Fitting a nanobody to an HPr protein

A phenylalanine sits on a helix of our target, an HPr family phosphocarrier protein from Ruminococcus, offering its aromatic ring to a binder. Around it lies a largely hydrophobic patch, bordered by loops whose backbone is available for hydrogen bonds.

The target sequence: MKSAFIRLSTIKEVQDFIKIVSGLDFEVDLKQGRYRVPATSLMGIFALDLGELIKLEFDAEKSGVVTHFFAPFIVEESK

The starting nanobody: QVQLQESGGGLVQAGGSLRLSCAASGSTLIIFYMGWYRQAPGKEREQVAGILFDGTTDYADSVKGRFTISRDNDTVYLQMNSLKPEDTAVYYCAALAVRDYDLRNAKRYWGQGTQVTVSS

Modelled complex:
Amino acid sequence: MKSAFIRLSTIKEVQDFIKIVSGLDFEVDLKQGRYRVPATSLMGIFALDLGELIKLEFDAEKSGVVTHFFAPFIVEESK
Amino acid sequence: QVQLQESGGGLVQAGGSLRLSCAASGSTLIIFYMGWYRQAPGKEREQVAGILFDGTTDYADSVKGRFTISRDNDTVYLQMNSLKPEDTAVYYCAALAVRDYDLRNAKRYWGQGTQVTVSS
Repeated sequence: MKSAFIRLSTIKEVQDFIKIVSGLDFEVDLKQGRYRVPATSLMGIFALDLGELIKLEFDAEKSGVVTHFFAPFIVEESK
Repeated sequence: QVQLQESGGGLVQAGGSLRLSCAASGSTLIIFYMGWYRQAPGKEREQVAGILFDGTTDYADSVKGRFTISRDNDTVYLQMNSLKPEDTAVYYCAALAVRDYDLRNAKRYWGQGTQVTVSS
């Protein structure tokens, strides 16, 4: 299991994120505080505090694909 | 400031139908997301259905095939069919509104709730 931090600051970024997730053939989860939701869950995404740091969690073997497609959203943890 | 007004709740027999409405009014904010939540006595509030401004929808597993969310401008509807006693709850409308398409300024607004009671 690996993770990366992301930030979704605009409506366009959320729309782009949802499109990317809908095209994946593997599972990705979002974690923020006590919430853990599948990235495919629209209701789950909008329960999160958008605009703030979110942890993207995925199988380590998928790191290359995740880094490639989600690069626009990936941020450093301290940011 | 966004104001949310729910309507359409009431008492219905099991197997029956109700249609909830939620009208959003107020400021120049963009209503990016609207959703329905419910809370039964002694239980936590749970998400029921949601809809984005582009029409994309999502549903809780417990209501799929029975409930349909739809949107006409800034009014959202929840068509509730094949109602069960387990659907008894206060139903809340919620909206996520943004200024200038910027989620950093997003605010959540809640309605006051409307009671739905399903008798057996």

Nothing here is measured: structures and outcomes alike are computed. Numbering is sequential along each chain, with no antibody scheme.

At the start, the binder's Phe32 and Tyr33 (CDR1), Leu52 (CDR2) and Leu96 (CDR3) gather around that ring, target Phe46. CDR2 also meets target Leu42 and Met43, while CDR3 reaches target Ile11 and the nearby loops. Each mutant is made from, and compared with, the parent sequence, meaning the best binder so far.

Q: What would you expect Leu103 to Gly to do to binding?

A: Probably weaken it. In CDR3, Leu103 rests against target Ser9, Thr10, Ile11, Val14 and Leu50, and forms a backbone hydrogen bond with Ser9. With glycine, no reliable complex is predicted, perhaps because a hydrophobic anchor is gone.

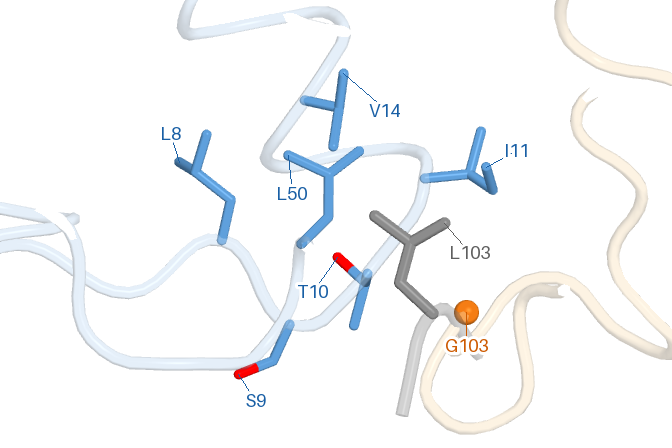
Leu103 to Gly near target Ile11, Val14 and Leu50, with the old side chain gray, the new residue orange and target residues blue. The close-ups each come from a single predicted structure, whose polar contacts are dashed; a bond that most other predictions lack is treated as absent in the text.

Q: Suppose Tyr59 to Phe is introduced. What happens to binding?

A: Probably little. Either ring only grazes target Met43, so the hydroxyl at this CDR2 position seems dispensable. The parent sequence stays.

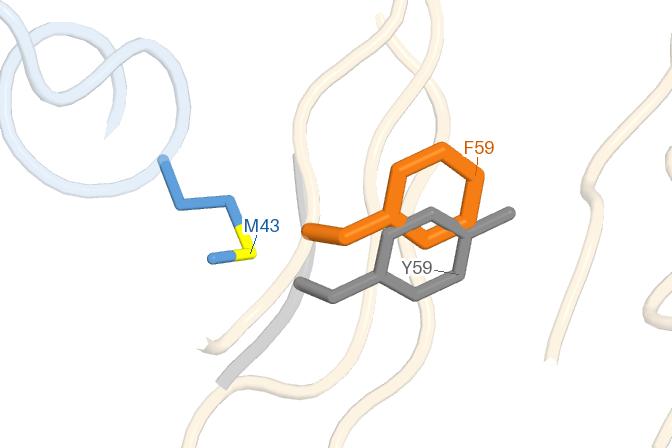
Tyr59 to Phe beside target Met43.

Q: With Leu103 to Val and Arg108 to Asp, does the binder become less sticky?

A: Yes, it is predicted to be less sticky, and its placement becomes uncertain. Valine shortens the side chain at 103, and aspartate cannot donate the hydrogen bonds that Arg108, also in CDR3, gives to the backbone of target Phe46 and Leu48. Either could be responsible.

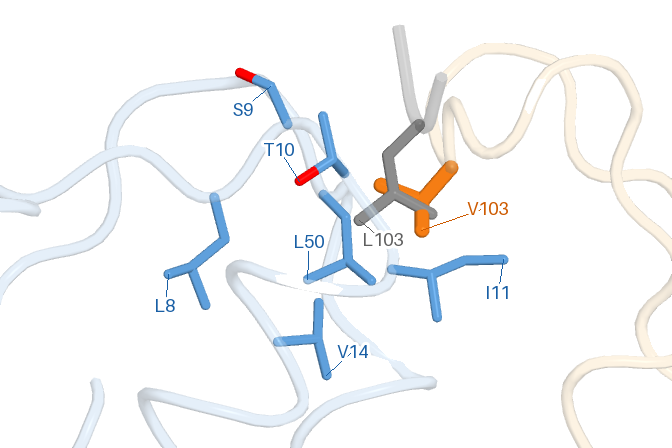
Leu103 to Val near target Ile11, Val14 and Leu50.

Q: What is the net effect of Phe53 to Gly?

A: Essentially none is predicted, and the parent sequence stays. This CDR2 position loses its contact with target Ile11, and binder Leu103 leaves target Val14, suggesting that neither contact is essential.

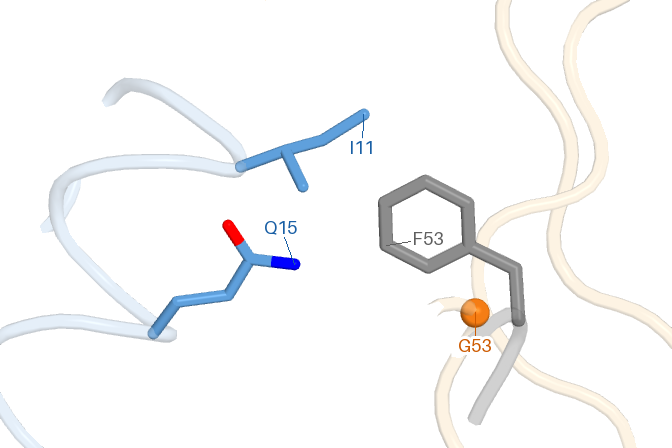
Phe53 to Gly near target Ile11 and Gln15.

Q: Does Tyr101 to Gln improve binding, or is it a liability?

A: It improves predicted binding and joins the parent sequence. Glutamine keeps this CDR3 position's packing and backbone hydrogen bond with target Ile11, so the ring seems unnecessary. Elsewhere, binder Asp54 gains a hydrogen bond to target Gln15, which may contribute.

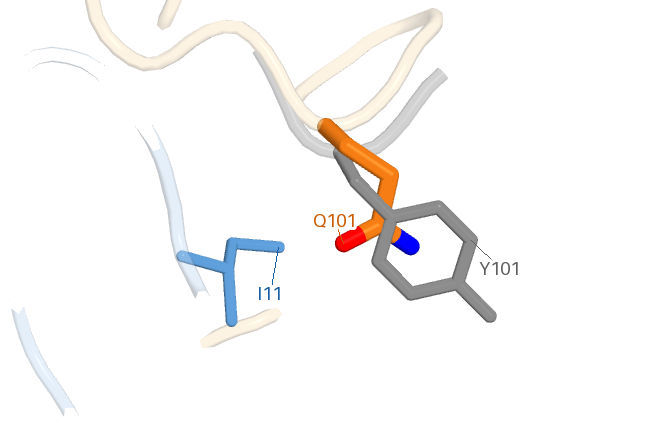
Tyr101 to Gln beside target Ile11.

Q: What should Asp102 to Gln with Ala106 to Gln do to binding?

A: Probably strengthen it, and both CDR3 substitutions are carried forward. Gln102 brushes target Thr10 as well as Ser9, while Gln106 just reaches target Leu48, Asp49 and Leu50, where alanine has no lasting contact. Binder Thr56 gains contact with target Leu42, though binder Gln47 loses its hydrogen bond to target Met43. Longer polar side chains may suit these loops, but neither earns the credit alone.

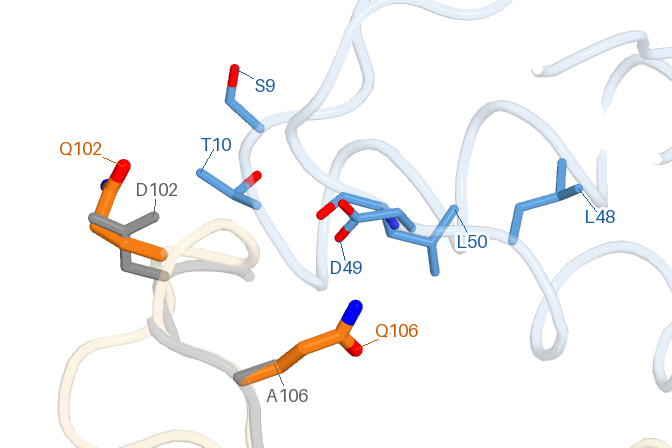
Asp102 to Gln and Ala106 to Gln near target Ser9, Thr10, Leu48, Asp49 and Leu50.

Q: Suppose CDR2 takes Phe53 to Tyr, Asp58 to Asn and Tyr59 to Phe. What happens?

A: Binding likely weakens greatly. Asp58 hydrogen bonds to target Ser41 and the backbone of Leu42 and Met43, whereas Asn58 merely leans on Leu42. Tyr53 loses target Ile11, Phe59 drifts from target Met43, and binder Asp54 loses its bond to target Gln15. This mutant cannot separate those effects.

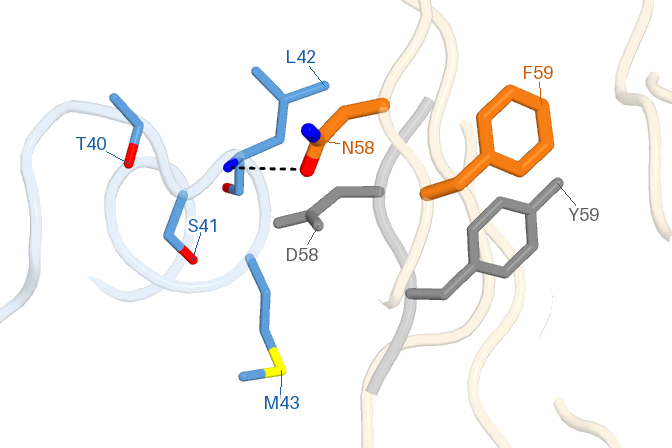
Asp58 to Asn and Tyr59 to Phe near target Ser41, Leu42 and Met43.

Q: Does Phe32 to Ile make the binder less sticky?

A: No, it is modelled as about equally sticky, and is not kept. This CDR1 residue holds target Ile11 but lets go of Phe46. A backbone hydrogen bond from binder Gln101 to target Ile11, and packing of binder Gln106 against target Leu50, may compensate.

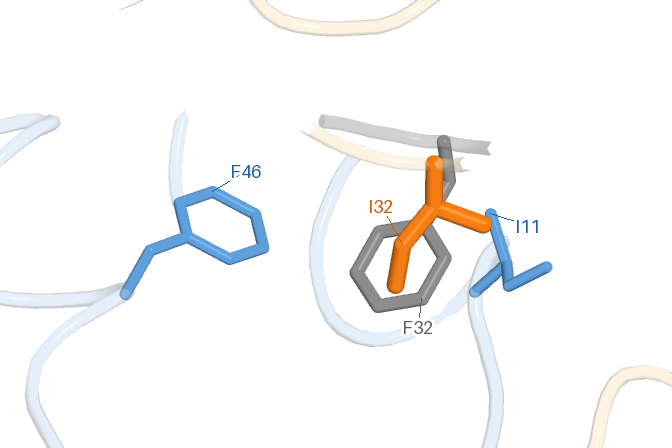
Phe32 to Ile near target Ile11 and Phe46.

Q: What is the net effect of Phe32 to Tyr, Leu52 to Ala and Gln101 to Ile?

A: A net loss in predicted binding. Positions 32 and 52 keep their partners, Ile101 settles against target Thr10, and binder Leu103 leaves target Val14. Alanine may cover target Leu42 and Phe46 less fully, but the contacts offer no clear explanation.

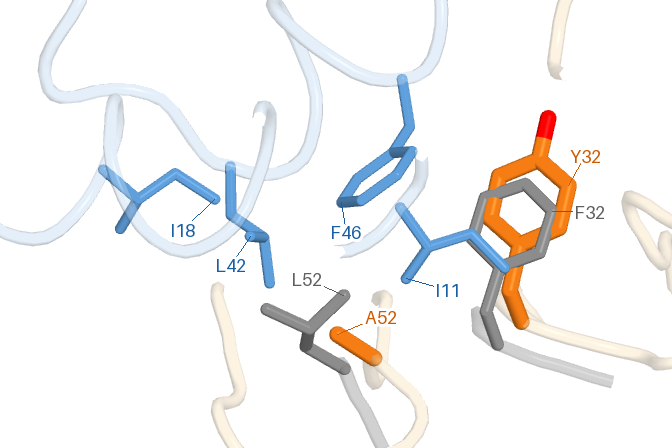
Leu52 to Ala and Phe32 to Tyr near target Ile11, Leu42 and Phe46.

Q: Do Phe32 to Leu, Gln101 to Trp and Gln106 to Tyr help, or are they a liability?

A: Together they are a large predicted liability. No dependable bound arrangement emerges. The two glutamines only skim the target, and bulky rings may not fit there, but position 32 changes too, so the cause is unresolved.

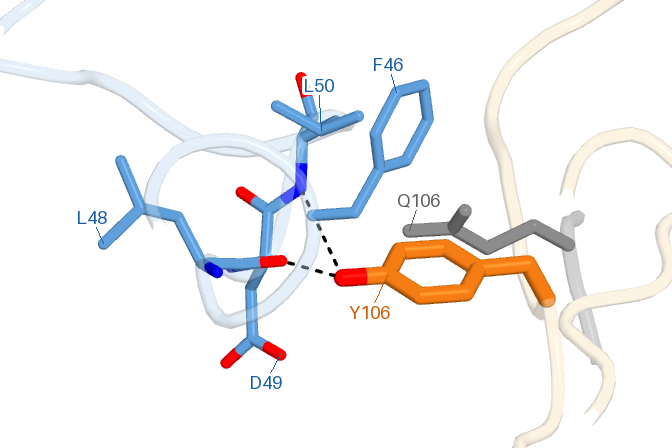
Gln106 to Tyr near target Phe46, Leu48, Asp49 and Leu50.

Q: What would you expect from Asp58 to Asn alone?

A: Probably much weaker binding. The hydrogen bonds to target Ser41, Leu42 and Met43 vanish again, and binder Leu52 and Thr56 lose target Leu42. Leu42 and Met43 begin a helix, where exposed backbone NH groups typically welcome a negative carboxylate. That may be why a neutral amide of similar size falls short.

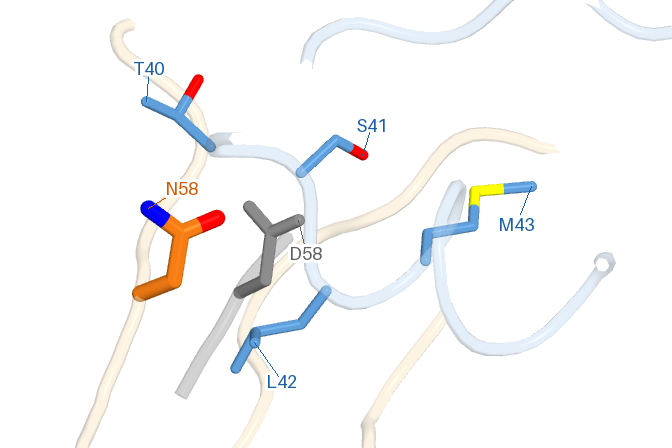
Asp58 to Asn near target Ser41, Leu42 and Met43.

Q: Suppose Gly50 to Asn and Arg104 to Tyr are introduced. What happens?

A: Binding probably weakens sharply, with no trustworthy complex predicted. In the parent sequence, Gly50 (CDR2) lightly touches target Leu42 and Met43, and Arg104 (CDR3) skims target Leu50, Gly51 and Glu52. Crowding at binder position 50 or losing a positive charge near the glutamate could be to blame.

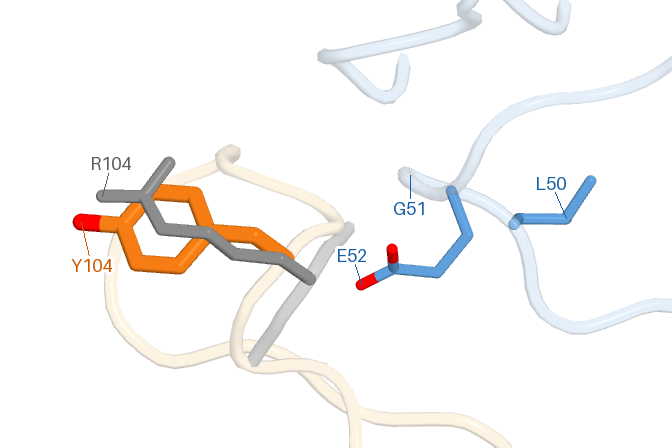
Arg104 to Tyr near target Leu50, Gly51 and Glu52.

Q: With Leu103 to Asn, does the binder become less sticky?

A: Yes, far less sticky in the prediction. Asparagine adds hydrogen bonds to the backbone of target Leu8 and Thr10 but loses Val14, while binder Leu52 and Thr56 lose target Leu42. Extra polar bonds apparently cannot replace leucine's hydrophobic fit.

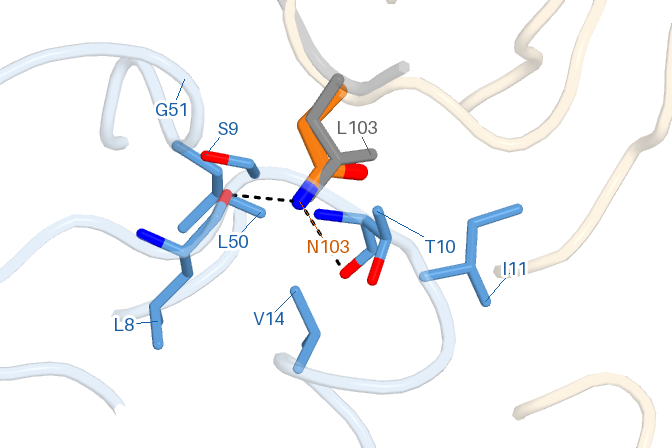
Leu103 to Asn near target Leu8, Thr10, Val14 and Leu50.

Q: What is the net effect of Thr56 to Leu?

A: A net gain in computed binding, so it enters the parent sequence. This CDR2 position touches target Leu42 before and after, and a larger, greasier side chain plausibly covers it better. Binder Phe53 meanwhile loses contact with target Gln15.

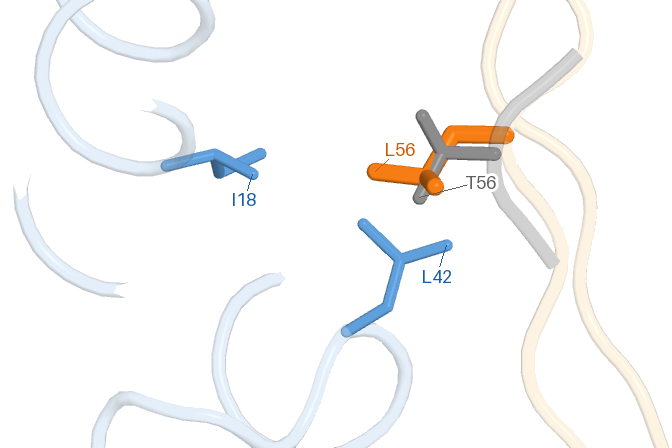
Thr56 to Leu near target Ile18 and Leu42.

Q: Do Phe32 to Ile, Leu52 to Ile and Asp100 to Ser help, or are they a liability?

A: They improve predicted binding, and all are kept. Ile32 holds target Ile11 and Phe46, Ile52 keeps Phe46 but releases Leu42, and Ser100 in CDR3 newly grazes Ile11. Binder Gln106 gains a hydrogen bond to the backbone of target Leu48, while binder Tyr33, Leu96 and Leu103 shed some packing. No single cause stands out.

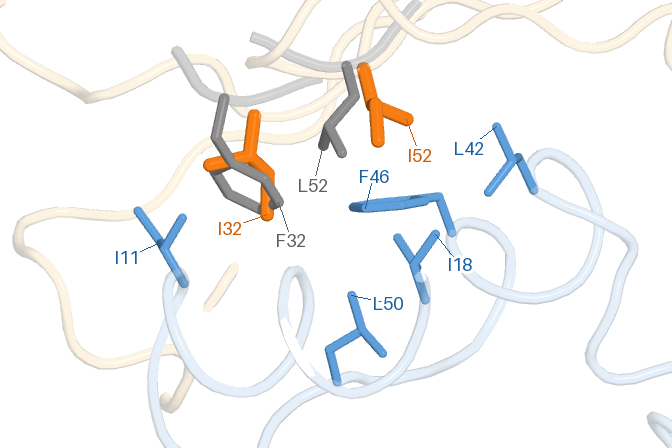
Phe32 to Ile and Leu52 to Ile near target Ile11, Leu42 and Phe46.

Q: What would you expect Asp54 to Gly with Leu103 to Phe to do to binding?

A: Probably weaken it greatly. Gly54 in CDR2 loses the hydrogen bond to target Gln15. Phe103 keeps leucine's contacts and adds target Val14, but binder Ile32 loses target Phe46 and binder Gln106 its bond to target Leu48. The missing aspartate, the bulkier ring or both may be responsible.

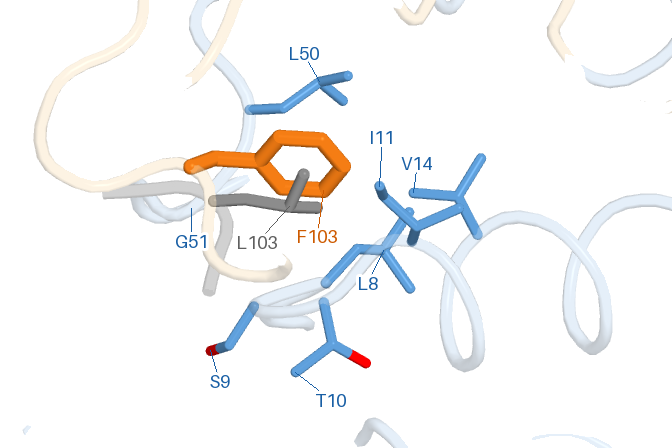
Leu103 to Phe near target Leu8, Ile11, Val14 and Leu50.

The best design carries Phe32 to Ile, Leu52 to Ile, Thr56 to Leu, Asp100 to Ser, Tyr101 to Gln, Asp102 to Gln and Ala106 to Gln. It is predicted to bind far better than the start, with a confidently modelled interface.

Its sequence: QVQLQESGGGLVQAGGSLRLSCAASGSTLIIIYMGWYRQAPGKEREQVAGIIFDGLTDYADSVKGRFTISRDNDTVYLQMNSLKPEDTAVYYCAALAVRSQQLRNQKRYWGQGTQVTVSS

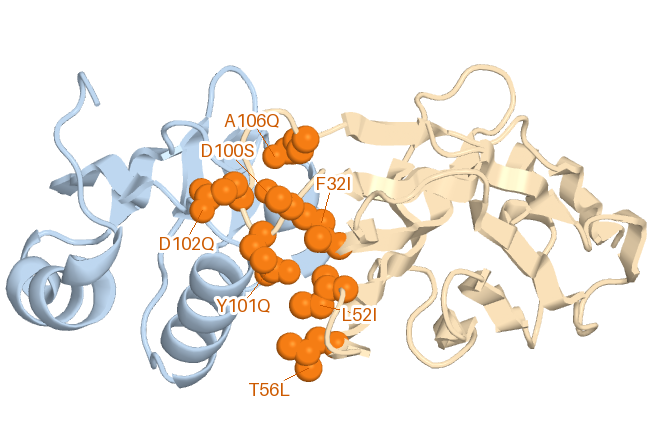
The whole final complex, with the target pale blue, the binder pale orange and side chains that differ from the start as orange spheres.

The predictions favor two binder anchors above all: aspartate at 58, bonding to the backbone of target Leu42 and Met43, and leucine at 103, nestled by target Ile11 and Leu50. Around them they favor hydrophobic side chains at 32, 52 and 56, covering target Ile11, Phe46 and Leu42, and neutral polar ones at 100, 101, 102 and 106. Of those substitutions, only Leu56 and Gln101 show a gain on their own. Binder Asp54 and Arg108 supply further hydrogen bonds, though neither is tested alone.

The clearest things to avoid are asparagine at 58 and glycine or asparagine at 103. Combinations that enlarge binder Gly50, shrink position 52 or add aromatic rings to CDR3 also fare poorly in the predictions, although the blame there cannot be pinned on one substitution.